Client: My target is the crossover junction endodeoxyribonuclease RuvC from Chloroflexota, with this sequence: MLVLGVDPGTYKTGIGFVSSTNGDMAMTHSDVLSPPRSASLPDRLAWIHDRMIQIIDEIKPTVVAIERPFVSRNVKAAMAVGQAQAVAMIAASHCSIPVVNYSPREVKKAVTDHGGSSKEQVQGMVGVLLGISEPLEPSDRADALAVAICHINNSLMVDVEMRE

My starting design is a 67-residue minibinder: NILKRIFRLSERVDKYIAAKFERIKKNGNYTFESIGEIRDLEEFFGKYVKKMIEKLLRKEAKKLRKR

How does it sit?

Consultant: Every structure and binding effect here is a computed prediction, not an experimental finding. The binder lays two helices against a largely helical patch of the target. From helix 1, R12, V13 and Y16 gather around target V128, while A19 and R23 meet the loop at target S133. From helix 2, L41, F44, F45 and Y48 cover a surface that includes target T112, Q121, G124, M125 and L129. Binder R8, K20 and K55 form salt bridges with target D24, E120 and D113, respectively, and binder E37 lies near the like-charged target E120.

I compare each mutant with the working design, the best one so far. Substitutions always refer to the binder.

Client: Would K66Q tighten or loosen the grip on the target?

Consultant: Neither, by prediction. Position 66 is at the far end of helix 2, where neither lysine nor glutamine keeps a steady contact with the target. The starting sequence remains the working design.

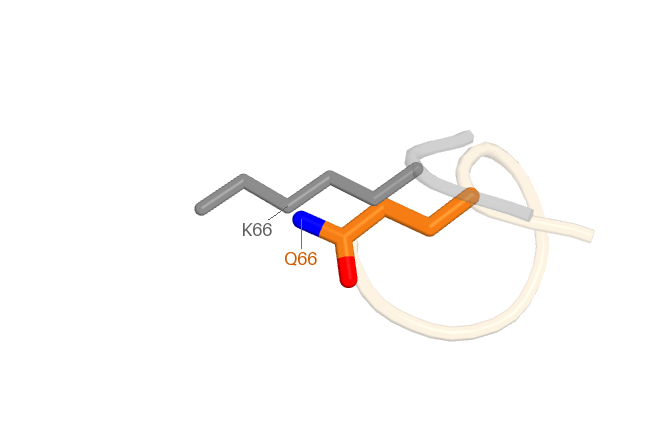
Close-up of K66Q with the old binder laid onto the new pose, the old side chain gray and the new one orange; target residues, blue in these views, are too distant to appear. Only one of the repeated predictions is pictured each time, with dashes for its possible hydrogen bonds; the text goes by what most predictions agree on, which may be fewer bonds.

Client: Would you expect F45V to destabilise the binder–target complex?

Consultant: Yes, the complex is predicted to be less stable. F45, on helix 2, spreads across target G124, M125 and V128, whereas valine reaches only M125. Glycine has no side chain, so G124 leaves room on the target helix that short, branched valine probably cannot fill. F45 stays.

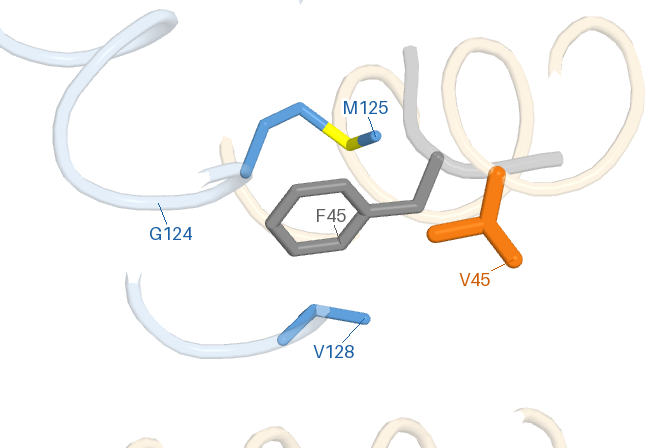
F45V beside target G124, M125 and V128.

Client: How does R5N with Y48L look for binding?

Consultant: Very poor; predicted binding deteriorates sharply. R5, on helix 1, only grazes target N22 and G23, while Y48, on helix 2, lies against target T112, D113, M125 and L129. The mutant cannot be placed reliably, so its contacts are unknown. Losing the broad aromatic ring is a plausible cause, but the substitutions are not separated. Neither is kept.

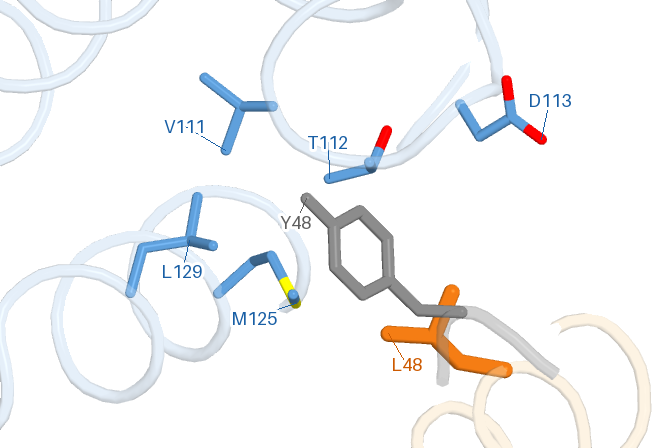
Y48L with target V111, T112, D113, M125 and L129.

Client: Would M52Q tighten or loosen the grip?

Consultant: Tighten it, according to the prediction. M52, on helix 2, has no lasting target contact, but glutamine's amide hydrogen-bonds to target D113. Binder K51 also settles against D113 and bonds to its backbone. A hydrogen-bond donor seems to suit this acidic loop residue better than methionine does. M52Q enters the working design.

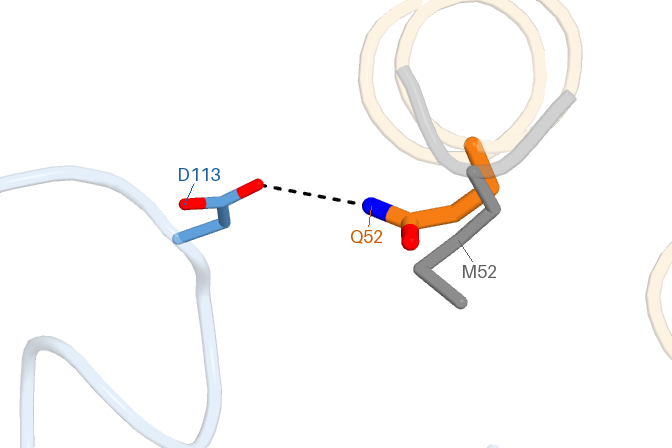
M52Q next to target D113.

Client: Would you expect R12N to destabilise the complex?

Consultant: No, the model has it stabilised. R12, on helix 1, rests against target V128 and G131 and hydrogen-bonds to the backbone of L129. Asparagine stays against V128 and bonds to that residue's backbone instead. A short polar side chain may secure the end of this target helix with less loss of freedom than a long arginine. R12N is carried forward too.

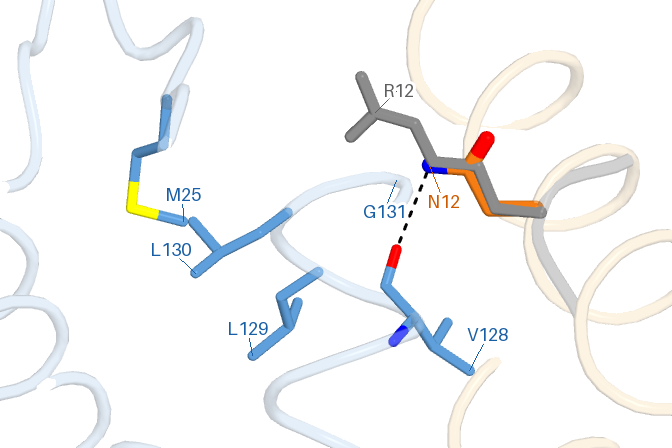
R12N among target M25, V128, L129, L130 and G131.

Client: How does L3R with E37R look for binding?

Consultant: Promising: predicted binding improves. Neither position 3 on helix 1 nor position 37 on helix 2 holds a steady target contact, before or after, though binder L9 gains one with target L129. Removing the negative charge that started out near target E120 could help, but the contacts don't establish that, and neither substitution can take the credit alone. Both join the working design.

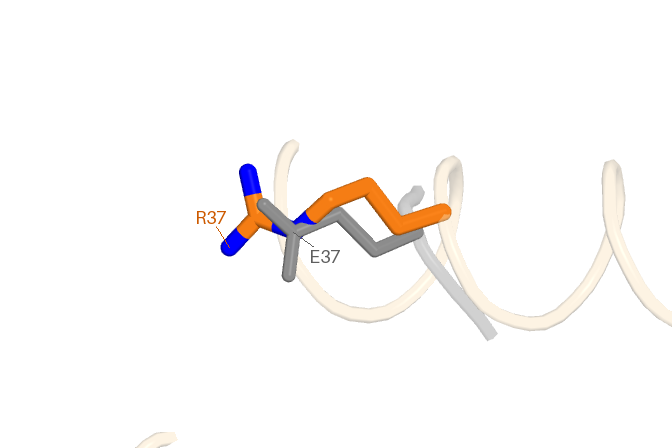
E37R, with no target residue close enough to draw.

Client: Would R23Y tighten or loosen the grip?

Consultant: The prediction is that it loosens it. R23, on helix 1, hydrogen-bonds to the backbone of target S133 and leans on P135. Tyrosine holds neither, and the L9 contact with target L129 and the K51 bond to target D113 also go. Arginine's flexible reach and hydrogen-bond donors probably fit this loop better than a rigid ring. R23 stays.

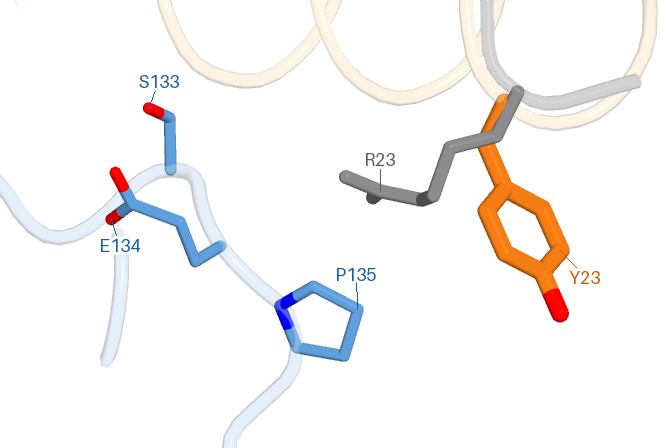
R23Y beside target S133, E134 and P135.

Client: Would you expect K47G to destabilise the complex?

Consultant: No, predicted stability stays about the same. Position 47, on helix 2, has no steady target contact with either residue. Glycine generally weakens helices, and the K51 bond to the backbone of target D113 disappears, but no clear penalty follows. The working design keeps K47.

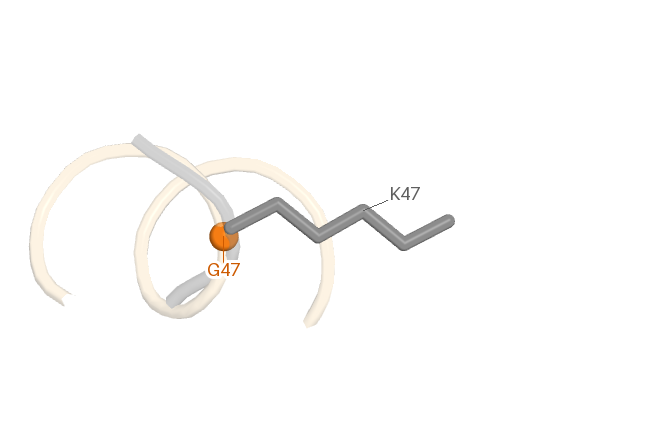
K47G, with no target residue near enough to show.

Client: How does K26E with K62R look for binding?

Consultant: Unremarkable, with predicted binding essentially unchanged. K26E reverses a charge on helix 1 and K62R preserves one on helix 2. Neither site engages the target before or after, which probably explains the indifference. The pair is not adopted.

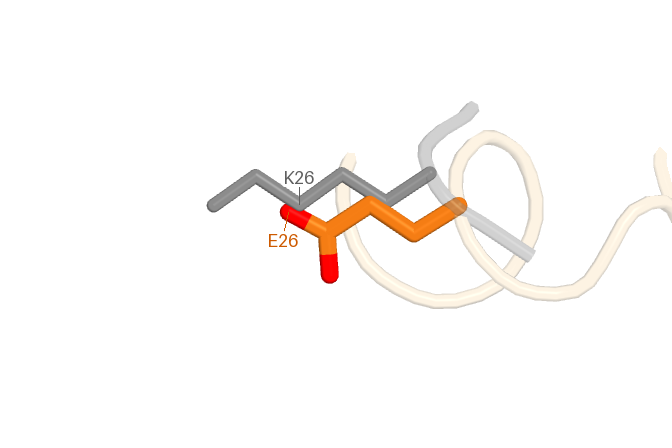
K26E, with no target residue within drawing range.

Client: Would K20Q with K62R tighten or loosen the grip?

Consultant: Neither is expected. In the working design, K20 on helix 1 only brushes target E120; glutamine brushes target S133 instead, and position 62 still makes no steady contact. Binder R37 and K66 gain salt bridges to target E120 and E164, respectively, while R5 loses target G23 and L9 loses target V128 and L129. These gains and losses may offset each other. The working design stands.

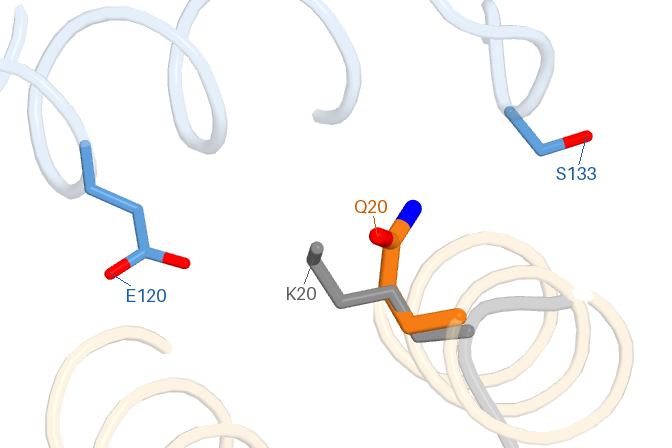
K20Q with target E120 and S133.

Client: Would you expect F44T to destabilise the complex?

Consultant: Yes, the modelled complex is destabilised. F44, on helix 2, spans target T112, Q121 and M125. Threonine touches only Q121, adding a hydrogen bond to it, and the L9 contact with target L129 and the K51 bond to target D113 drop out. The new bond apparently cannot replace the surface the ring buries. F44 stays.

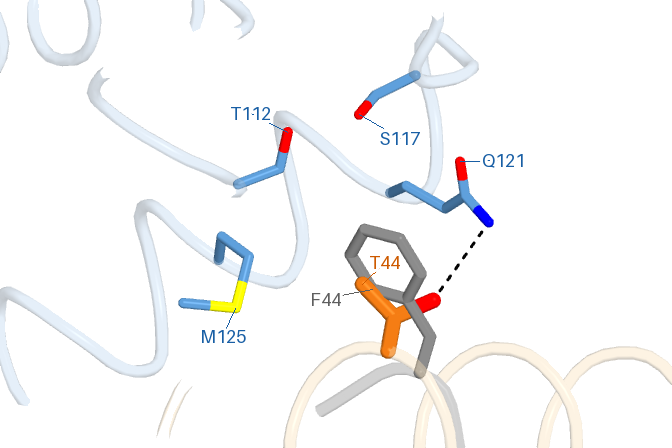
F44T amid target T112, S117, Q121 and M125.

Client: How does R23K with F45L look for binding?

Consultant: Very poor, with a large predicted loss. Lysine gives up arginine's hold on target S133 and P135 for a salt bridge to target E137. Leucine still meets target G124, M125 and V128. Along helix 1, N12 loses target G131, Y16 loses V128 and A19 loses S133. That suggests helix 1 is less well seated, but either substitution could be responsible. Both are left out.

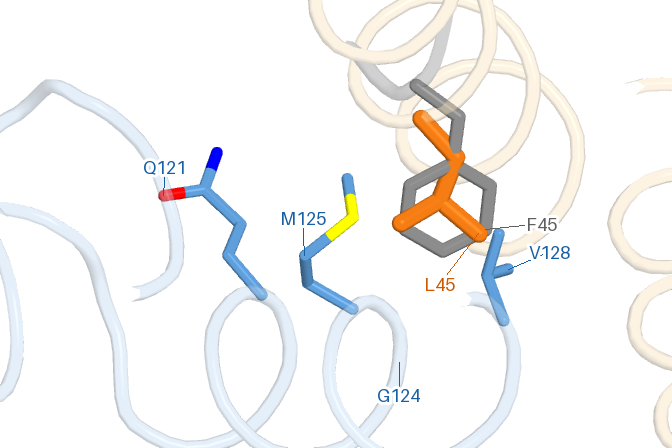
F45L against target Q121, G124, M125 and V128.

Client: Would K62R alone tighten or loosen the grip?

Consultant: Neither, in the model. It trades one positive side chain for another late in helix 2, and neither has a steady partner on the target. This agrees with the earlier mutants carrying it, and K62 stays.

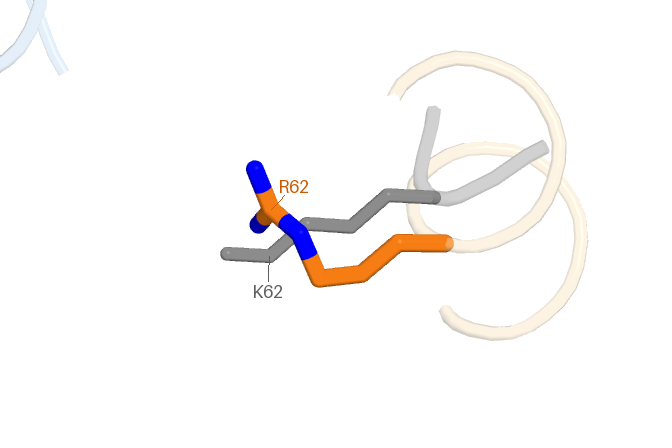
K62R, with no target residue close enough to appear.

Client: Would you expect L41M with F45M to destabilise the complex?

Consultant: No, computed stability is about level. On helix 2, M41 keeps leucine's contacts with target E120 and Q121, and M45 keeps phenylalanine's with target G124, M125 and V128. Long, pliable methionine seems able to cover the same ground. The L9 contact with target L129 and the K51 bond to target D113 lapse without evident cost. The working design is unchanged.

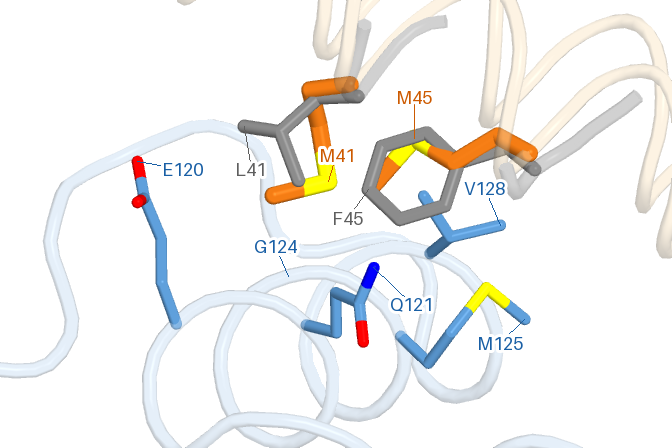
F45M and L41M with target E120, Q121, G124, M125 and V128.

Client: How does L56A look for binding?

Consultant: Unremarkable; predicted binding hardly moves. Neither leucine nor alanine at this helix 2 position has a steady target contact, so trimming it probably uncovers little of the interface. Binder L9 does slip off target L129. L56 is retained.

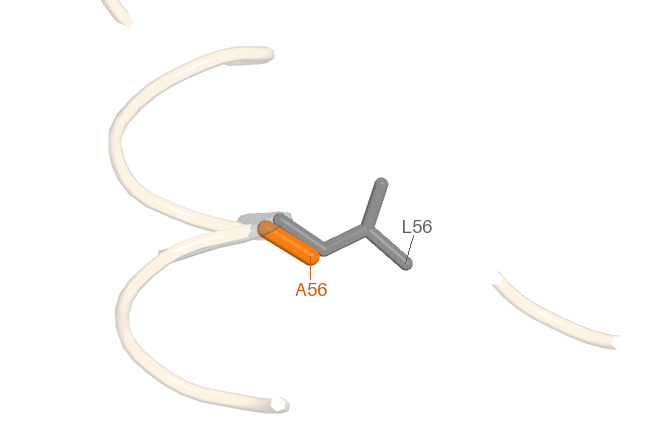
L56A, with no target residue in drawing distance.

Client: Would R5H with F45Y tighten or loosen the grip?

Consultant: Loosen it greatly, the prediction says. R5 rests on target G23, which histidine only skims. Tyrosine keeps the contacts with target G124, M125 and V128, adds one with Q121, and hydrogen-bonds to the backbone of E120 and Q121. The contacts don't readily explain so large a loss. Burying a hydroxyl against a helix whose backbone is already hydrogen-bonded may be costly, but R5H could also contribute. Neither is kept.

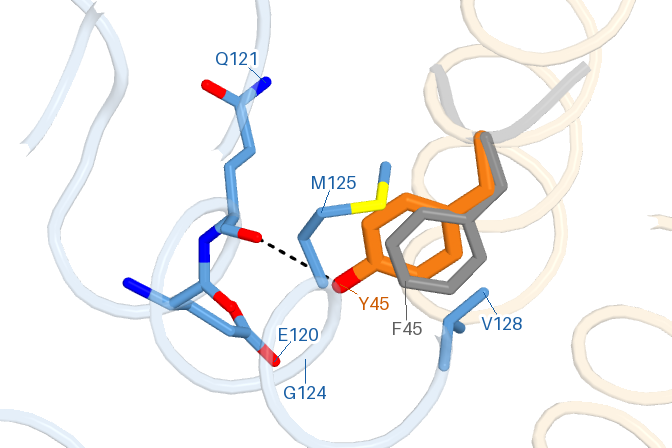
F45Y alongside target E120, Q121, G124, M125 and V128.

Client: Would you expect F45M alone to destabilise the complex?

Consultant: No, stability is expected to stay much the same. Methionine again covers target G124, M125 and V128, although L9 loses target L129, L41 loses target E120 and K51 loses its bond to target D113. Given the valine result, position 45 seems to need hydrophobic reach more than an aromatic ring. The working design keeps F45.

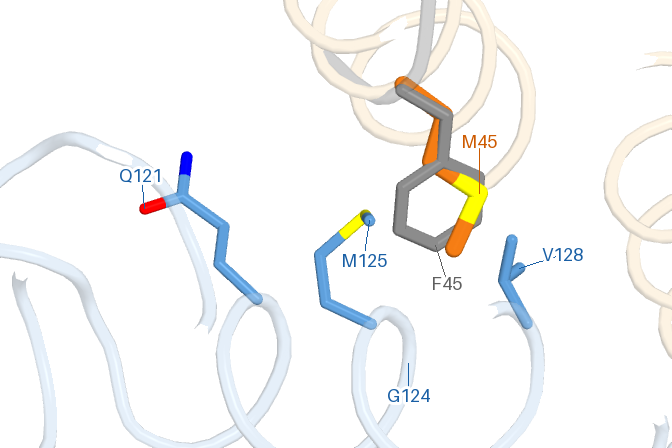
F45M facing target Q121, G124, M125 and V128.

Client: Which design is best overall?

Consultant: The one carrying L3R, R12N, E37R and M52Q. Its predicted binding is far better than the starting design's, and its interface is modelled with confidence. Its sequence is: NIRKRIFRLSENVDKYIAAKFERIKKNGNYTFESIGRIRDLEEFFGKYVKKQIEKLLRKEAKKLRKR

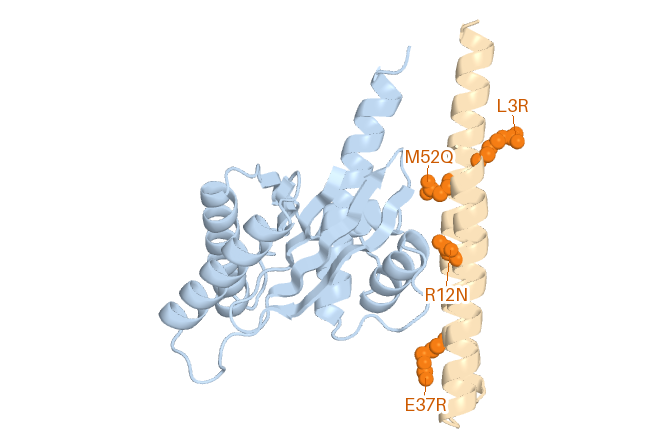
The whole final complex, with the target pale blue, the binder pale orange and the side chains that differ from the start as orange spheres.

Client: What does this target want from a binder?

Consultant: The predictions favor broad hydrophobic cover of the target helix from Q121 to L129. On helix 2, that means phenylalanine at 44, phenylalanine or methionine at 45, and probably tyrosine at 48, with leucine or methionine at 41. On helix 1, L9, V13 and Y16 close around target V128, though none is varied here.

Around that core, they favor polar side chains that reach the target's backbone: asparagine at 12 for V128 and arginine at 23 for S133. Glutamine at 52 is preferred to methionine, although in the final model target D113 is held by binder K51 and K55, with no steady bond from Q52. Binder R8 retains its salt bridge to target D24, and arginines at 3 and 37 are favored as a pair, for reasons that remain unclear.

They argue against small side chains at 44 or 45 and tyrosine at 23. Be wary too of R5N with Y48L, R23K with F45L, and R5H with F45Y, where the blame cannot be divided. The changes at 20, 26, 47, 56, 62 and 66 offer little. An added hydrogen bond or salt bridge does not ensure better predicted binding, especially when it comes at the expense of close packing.